Antibody variants against ribosome maturation factor RimM

The target is RimM, a ribosome maturation factor from the Bacteroidota/Chlorobiota group. Its binding site spans helices, strands and loops, mixing charged side chains with nonpolar patches.

Target sequence: MPPPTASTPDDSADPGPDFADVPPTDLVKVGFIFRPHGLDGELKIDPSATDDPARFEVLPTVFVGPHPRRVVRHDIASVRYQKTKRGITVILGLDGIVDRDDAEAVAKMDVFATEAALGLEDDELFADDLVGWTVVTEEGAVQGTVADFMEMPAQDLFVVRTPEDTEAMIPAIDDFIIEIDEEAERIVVRPIDGLMDA

Starting antibody Fv: VH: QVQLVQSGAEVKKPGASVKVSCKASGYGAEEYPIHWVRQAPGQGLEWVGWIIIGLGLTFYAQKFRGRVTMTRDTSISTAYMELSRLRSDDTAVYYCARGAKGIKTQAFAYWGRGTLVTVSS VL: QAVLTQPPSVSGAPGQRVTISCTGSSSSTIAGAHVHWYQQLPGTAPKLLIYGNNNRLSGVPDRFSGSKSGTSASLAITGLQAEDEADYYCQSIDLKLLEPVFGGGTQLTVL

A model of the two together, with the target as the first chain:
Amino acid sequence: MPPPTASTPDDSADPGPDFADVPPTDLVKVGFIFRPHGLDGELKIDPSATDDPARFEVLPTVFVGPHPRRVVRHDIASVRYQKTKRGITVILGLDGIVDRDDAEAVAKMDVFATEAALGLEDDELFADDLVGWTVVTEEGAVQGTVADFMEMPAQDLFVVRTPEDTEAMIPAIDDFIIEIDEEAERIVVRPIDGLMDA
Amino acid sequence: QVQLVQSGAEVKKPGASVKVSCKASGYGAEEYPIHWVRQAPGQGLEWVGWIIIGLGLTFYAQKFRGRVTMTRDTSISTAYMELSRLRSDDTAVYYCARGAKGIKTQAFAYWGRGTLVTVSS
Amino acid sequence: QAVLTQPPSVSGAPGQRVTISCTGSSSSTIAGAHVHWYQQLPGTAPKLLIYGNNNRLSGVPDRFSGSKSGTSASLAITGLQAEDEADYYCQSIDLKLLEPVFGGGTQLTVL
């Protein structure tokens, strides 16, 4: 059997954009391209995939394509806004999309941004914020509430006030802390015989 | 030709309000956000918020929410920033500023001359 | 609430090279966002010099350059001249708050 022939497509005559070889793995949809806006390559965007259309004002870069694994990277050149009967529409200018023909090539595609660009990877809780949170096991059994957090040279500790009004020390390490649920304001811990003693 | 023309200096007492204007002209004047940035004497730059003249859409810095209100008059392409319950540490030059097409997102290429607001008891 | 830290002052003799650093308090600003640089002469509005980390605005001398690495950005001025004496500000975005954030400013003195 002969190897694959020179018929391997490397034809850039495809009317669509050239998609990236290896797209980011953390892309999140932030919009949808309705159609070109005007003659200078601007795009009319439905921003409803994001919580706040103002997000487009601060993004430096987006990825455009029919699928998060088939995208082209574009730096944002401009953002402006229009009011329509259906709400706010974003008018987006992208580097490399400079006329109406370019804009038509990306019409009806999705717009993505990385989690990093959306600030999702830097969401950190400070230990003081956890005071008052409920401590439960994976099975949901309430162990108490966080009373304090102690920074120690060897390891950090949560101080948990039990329902019996005693205090227990739980190492703040992955072996014992299974989940920190910010929405429920609770910490899920591994149950450990004898460790919950005051 | 993009221009941002601001109102003249203001002197106010603590507890009063001040309203500063910024008339925008040129490309995209009603569609690009008009940002407000202040600078106290001898101090650095501090962002206050933005407004889009054409939409009336606003976004305020967390520090100023509850005290700042931004409005607009589309008939004269003018943005307004009103700061209430003034304190002496609100004394500053208040600038309006905006971006430009082709100069990456959030770079302020155009600035007004600034409006000095003095709050003294 | 991101913070951009700049040295309060730098100085150099004419013809020398100076750099002004801008360090972010988290990766949700400099690392994930563009950095811009402004010059402010006394009594005037800020003037954009560098946008998008390293692009000079038209009319800015090529002795001004910007760079970014990780959570830090830098403005370099080579061939220092007397008219470069000014305050310099970096600016980025706090992507969690959706707010522009400015550095504290750097006073450049030409000796």

Binder residues are marked HC (heavy chain) or LC (light chain), and unmarked residues belong to the target. Numbering runs sequentially along each chain. All structures and binding outcomes here come from computation, not measurement. Each design is built on and compared with the reference, the best design so far.

1. What would you expect from HC I52V? Stronger binding is predicted. In CDR-H2, isoleucine and valine both rest against target Y81. With the shorter side chain, HC H35 gains contact with E57, and HC L57 with Y81 and I88. Removing one carbon may let the surrounding binder surface settle closer to the target. This design becomes the reference.

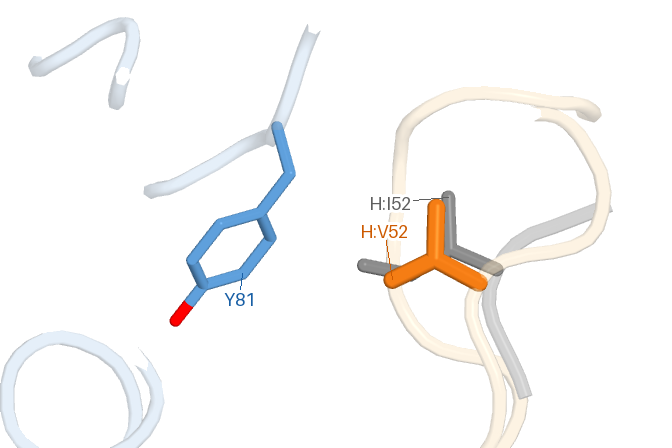
HC I52V beside Y81, with the old side chain gray, the new one orange and the target residue blue. Each close-up shows one of several predicted models, with close polar atoms joined by dashes; the text counts only contacts that most of the models share.

2. How would you categorise HC Y32L: affinity-enhancing, affinity-reducing or affinity-neutral? It is predicted to be affinity-reducing. The CDR-H1 tyrosine lies against S78 and R80, whereas the leucine design cannot be placed reliably on the target. An aromatic ring offers arginine a flat face that leucine lacks, which may explain the loss. Tyrosine stays.

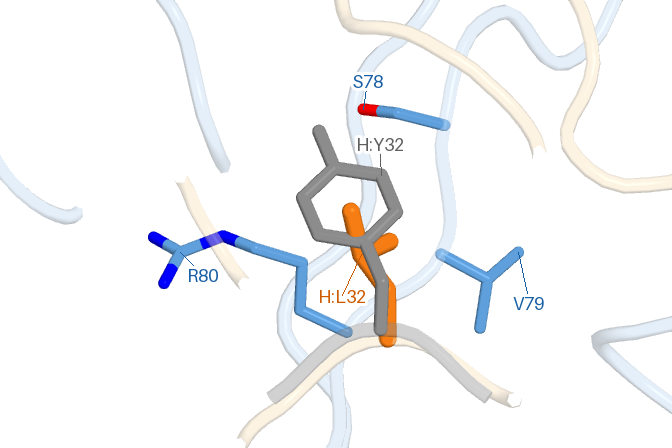
HC Y32L with target S78, V79 and R80.

3. Are HC E31W and HC L55M together expected to increase affinity? No; a large decrease is expected. HC E31 in CDR-H1 forms a salt bridge with R80 and hydrogen bonds with Q82 and the Y81 backbone, while HC L55 in CDR-H2 lies along Y81, Q82 and K83. The new design has no dependable binding geometry. Trading the acid for a bulky ring is a plausible cause, though neither replacement is tested alone. The pair is dropped.

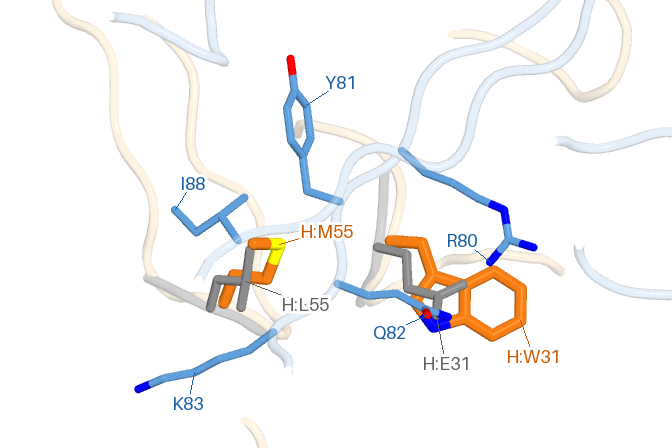
HC E31W and HC L55M laid onto the earlier pose, with target R80, Y81, Q82, K83 and I88.

4. Would the HC Y27P design outcompete the reference? Plausibly not; the predictions are evenly matched. This CDR-H1 tyrosine only grazes E42 and R80, and proline makes no lasting contact. HC K101 picks up contact with E42, without evident benefit. The position seems peripheral, and the reference is unchanged.

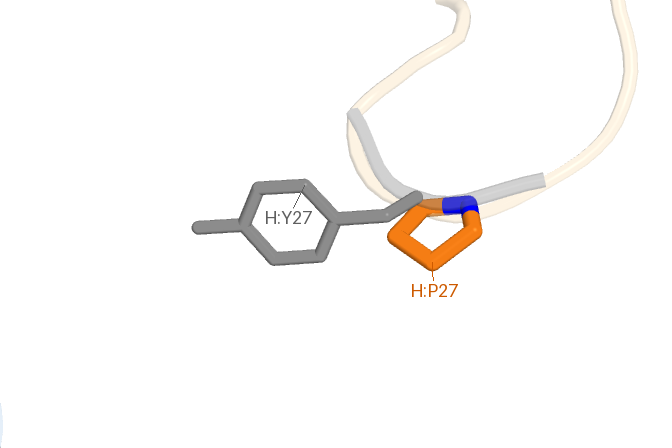
HC Y27P, with the old binder laid onto the new pose and no target residue near enough to draw.

5. Which binds more strongly, the reference or the design with HC P33Y and LC L98W? The reference is predicted to, by a wide margin. HC P33 in CDR-H1 fits against E57 and Y81, and LC L98 in CDR-L3 against R55 and V58. No convincing complex emerges with the replacements. Either large ring could crowd a close fit, and losing proline may also alter the loop. Neither is kept.

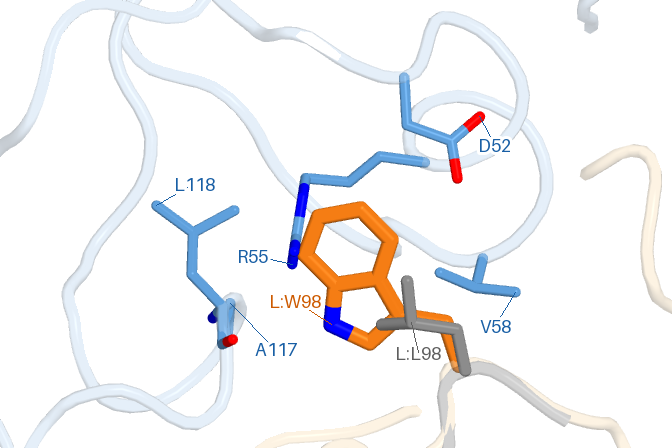
LC L98W laid onto the earlier pose, with target D52, R55, V58, A117 and L118.

6. Is the HC K101E design a better binder than the reference? No, they are computed to be on par. The CDR-H3 lysine forms a salt bridge with D40, whereas glutamate puts a negative charge near both D40 and E42. These contacts suggest a penalty, so they do not explain the tie. Lysine is retained.

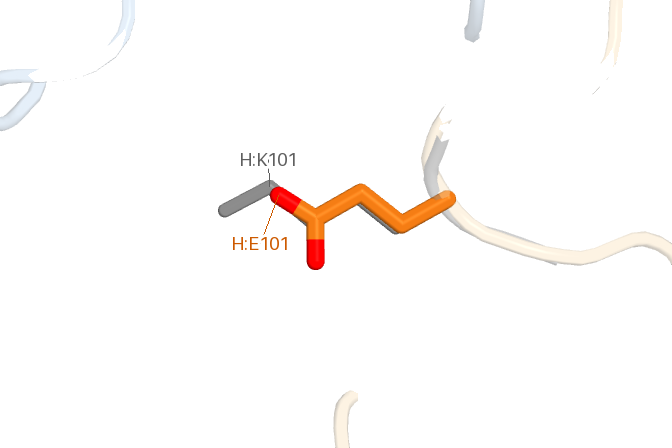
HC K101E, with the old binder laid onto the new pose and no target residue within drawing range.

7. What would you expect from HC L55M combined with LC H34F? Expect stronger binding, probably. At HC 55, contact shifts from Y81, Q82 and K83 to K83 and I88. In CDR-L1, phenylalanine keeps histidine's contact with P60 and also reaches D75, while HC Q106 gains a hydrogen bond to the E57 backbone. A less polar ring may suit the proline surface, but the credit cannot be divided. Both replacements enter the reference.

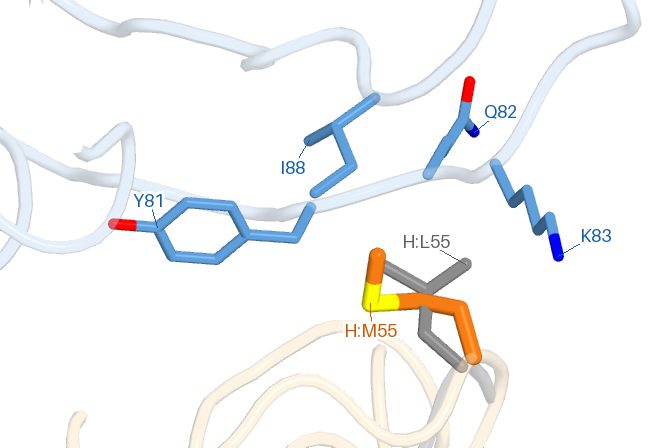
HC L55M with target Y81, Q82, K83 and I88.

8. Is HC Y32W with LC L95T affinity-enhancing, affinity-reducing or affinity-neutral? As modelled, it is affinity-reducing. Tryptophan still lies against R80, as tyrosine does. In CDR-L3, leucine rests on A117, but the smaller, more polar threonine only brushes A116 and G119. Lost nonpolar packing may be responsible, although the larger ring could also contribute. The reference stands.

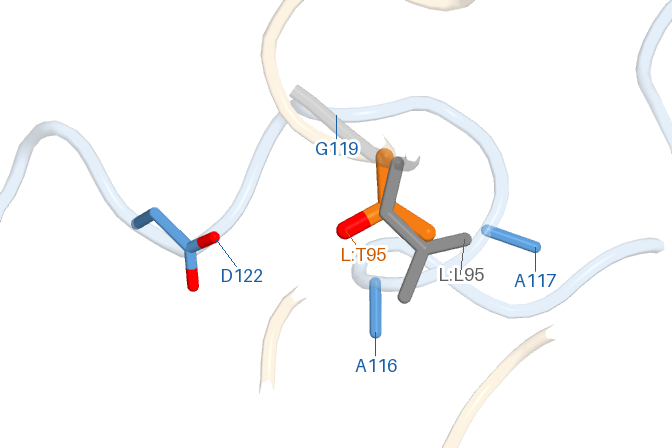
LC L95T with target A116, A117, G119 and D122.

9. Is HC V52Y plus HC Q106K expected to raise affinity? No; a steep fall is expected. HC V52 touches Y81, while HC Q106 in CDR-H3 sits against E57 and V58 and hydrogen bonds to the E57 backbone. The new design's placement is uncertain. Tyrosine may be too large for valine's space, and lysine may fit poorly despite the nearby acid. Both are discarded.

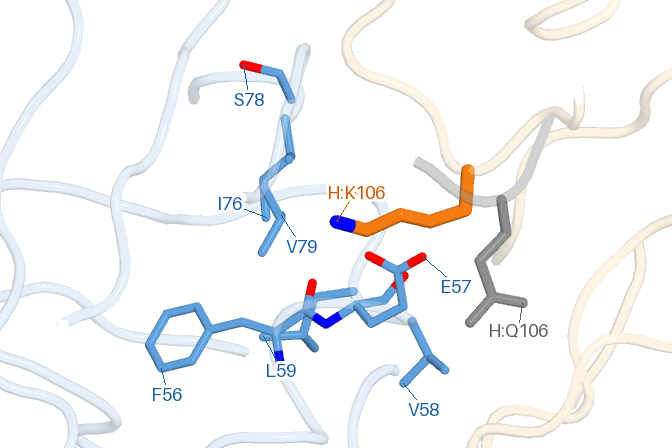
HC Q106K laid onto the earlier pose, with target F56, E57, V58, L59, I76, S78 and V79.

10. Would a design with HC H35A and LC F34L outcompete the reference? No, it is predicted to lose heavily. HC H35 in CDR-H1 touches and hydrogen bonds to E57, and LC F34 covers P60 and D75. Alanine cannot supply that side-chain bond, and leucine lacks the flat ring. Either loss could matter, but there is no trustworthy model of the new contacts. Neither replacement is carried forward.

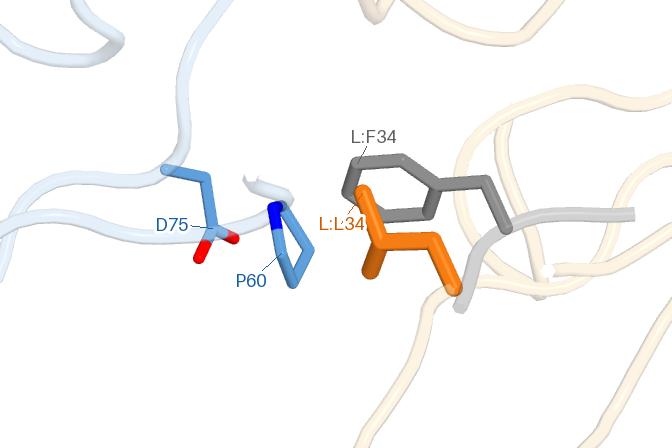
LC F34L with target P60 and D75.

11. How does HC V52M rank against the reference? The reference is predicted to bind far more strongly. Valine sits against Y81, while the methionine design finds no well-defined position on the target. Since valine also outperforms isoleucine, and the tyrosine-containing design fares badly, the likely lesson is that space here is tight. Valine stays.

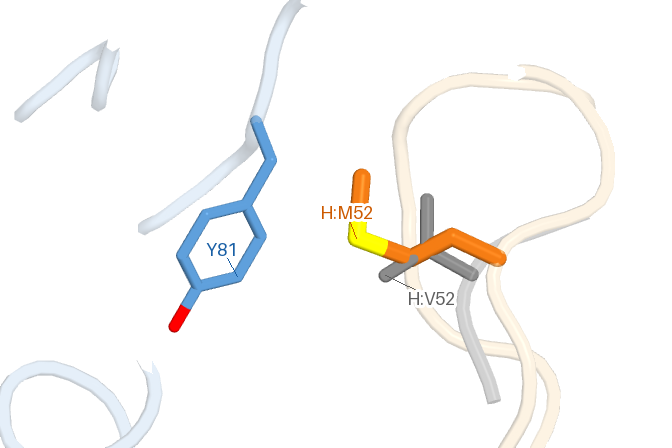
HC V52M beside target Y81.

12. Do LC G32N and LC I93A make a better binder than the reference? Yes, the prediction favors them. In CDR-L1, glycine hardly reaches P60, whereas asparagine meets A116. In CDR-L3, alanine preserves isoleucine's contact with V58 using less bulk. The gain could come from the added contact, an easier fit around V58, or both. This design becomes the reference.

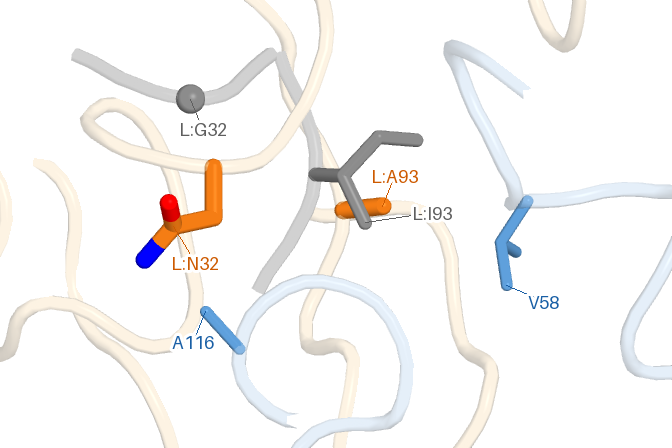
LC G32N and LC I93A with target V58 and A116.

13. What would you expect from HC E31R together with HC M55E? Expect much weaker binding. In the reference, HC E31 pairs with R80 and hydrogen bonds to Y81 and Q82, while HC M55 lies along Y81, Q82, K83 and I88. The new design is modelled in a different pose, with arginine skimming F126 and glutamate lacking a steady partner. Repulsion from R80 and a charge at a packing position are both plausible causes. The pair is rejected.

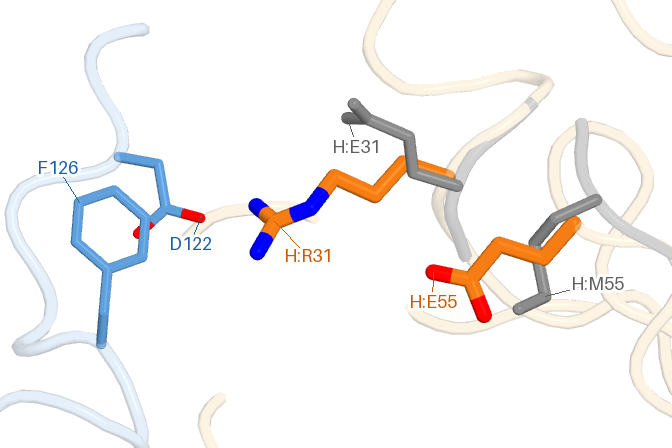
HC E31R and HC M55E, with the old binder laid onto the new pose, near target D122 and F126.

14. Would you class LC F34I as affinity-enhancing, affinity-reducing or affinity-neutral? It is computed to be strongly affinity-reducing. Isoleucine keeps phenylalanine's contact with P60 but misses D75. Elsewhere, LC K96 loses contact with G119 and LC L98 with V58. The ring may help seat the light chain in a way that branched side chains cannot, which also fits the leucine in design 10. Phenylalanine remains.

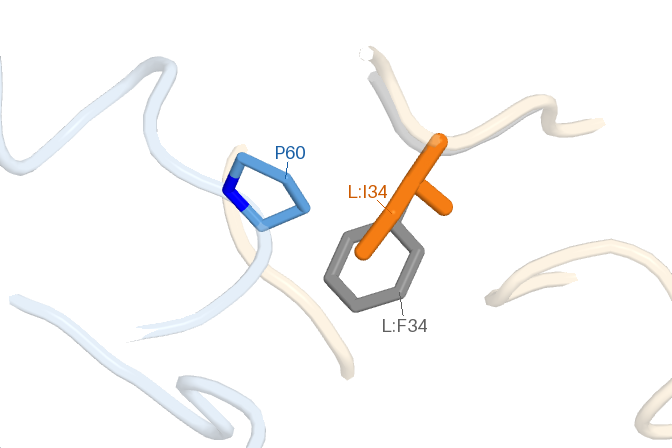
LC F34I beside target P60, with the old binder laid onto the new pose.

15. Are HC E31D, HC M55I and HC Q106G expected to increase affinity? Yes, an increase is expected. Aspartate keeps the R80 salt bridge and the hydrogen bonds to Y81 and Q82, though it no longer packs against Q82. Isoleucine still covers Y81, Q82 and K83, but both this position and HC L57 lose I88. Glycine gives up glutamine's hydrogen bond and packing, only grazing E57. These lost contacts do not explain the improvement, and no single replacement can be credited. All three enter the reference.

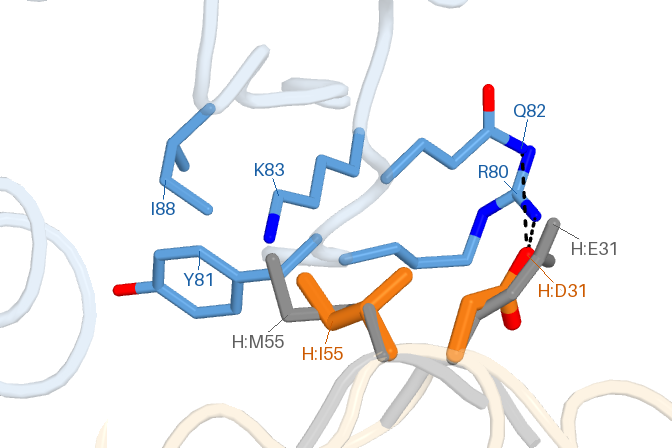
HC E31D and HC M55I with target R80, Y81, Q82, K83 and I88.

16. Would a design with HC D31E, HC K101Q and LC K96R outcompete the reference? Probably not; their predicted binding is about equal. Glutamate keeps aspartate's polar bonds and adds packing against Q82. Glutamine exchanges the D40 salt bridge for glancing contacts with D40, E42, A77 and S78. In CDR-L3, arginine touches G119 as lysine does. The effects may be small or may cancel, and the reference is kept.

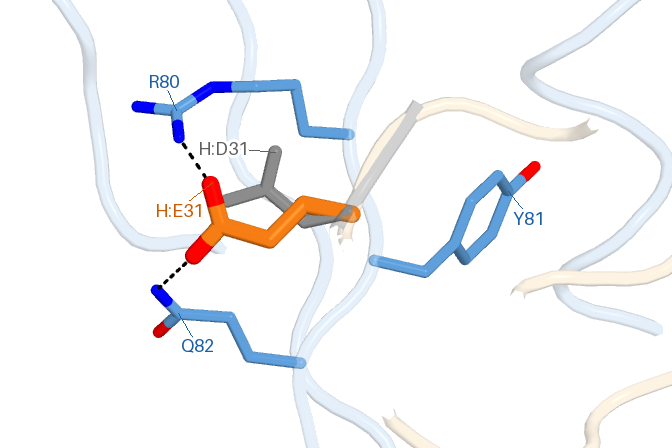
HC D31E with target R80, Y81 and Q82.

Design 15 is the best overall, with a confidently modelled interface and far stronger predicted binding than the start. It carries HC E31D, HC I52V, HC L55I, HC Q106G, LC G32N, LC H34F and LC I93A.

Its sequence: VH: QVQLVQSGAEVKKPGASVKVSCKASGYGAEDYPIHWVRQAPGQGLEWVGWIVIGIGLTFYAQKFRGRVTMTRDTSISTAYMELSRLRSDDTAVYYCARGAKGIKTGAFAYWGRGTLVTVSS VL: QAVLTQPPSVSGAPGQRVTISCTGSSSSTIANAFVHWYQQLPGTAPKLLIYGNNNRLSGVPDRFSGSKSGTSASLAITGLQAEDEADYYCQSADLKLLEPVFGGGTQLTVL

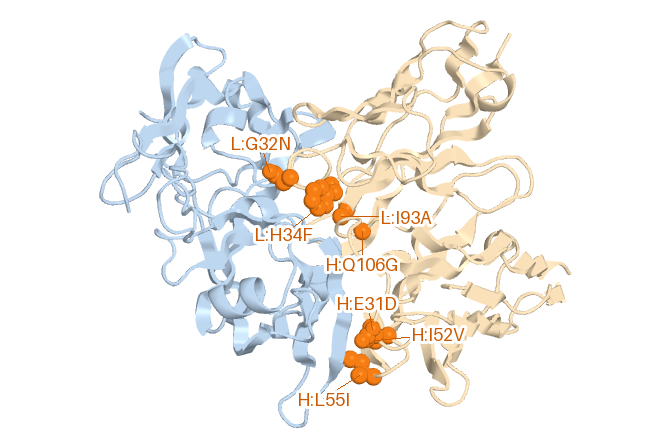
The whole final complex, with the target pale blue, the binder pale orange and side chains that differ from the start as orange spheres.

Along the target strand from R80 to K83, the predictions favor an acid at HC 31, tyrosine at HC 32, compact valine at HC 52 and a nonpolar side chain at HC 55. Over P60 and D75, they favor phenylalanine at LC 34. The preferences at HC 32, HC 52 and LC 34 are the clearest, because single replacements test them.

Around E57, V58, A116 and A117, the favored designs keep HC P33, HC H35, LC L95 and LC L98, and the best has small residues at HC 106 and LC 93 and asparagine at LC 32. That evidence comes only from combined replacements. HC G102 through HC T105 form backbone hydrogen bonds with I76 and A77, and HC K104 pairs with D75 and D95, but their importance is untested. HC 27 and HC 101 appear tolerant of change.

The predictions argue against longer side chains at HC 52 and against aliphatic substitutes for the rings at HC 32 and LC 34. More tentatively, they disfavor bulk or positive charge at HC 31, an acid at HC 55, and large rings at HC 33 or LC 98.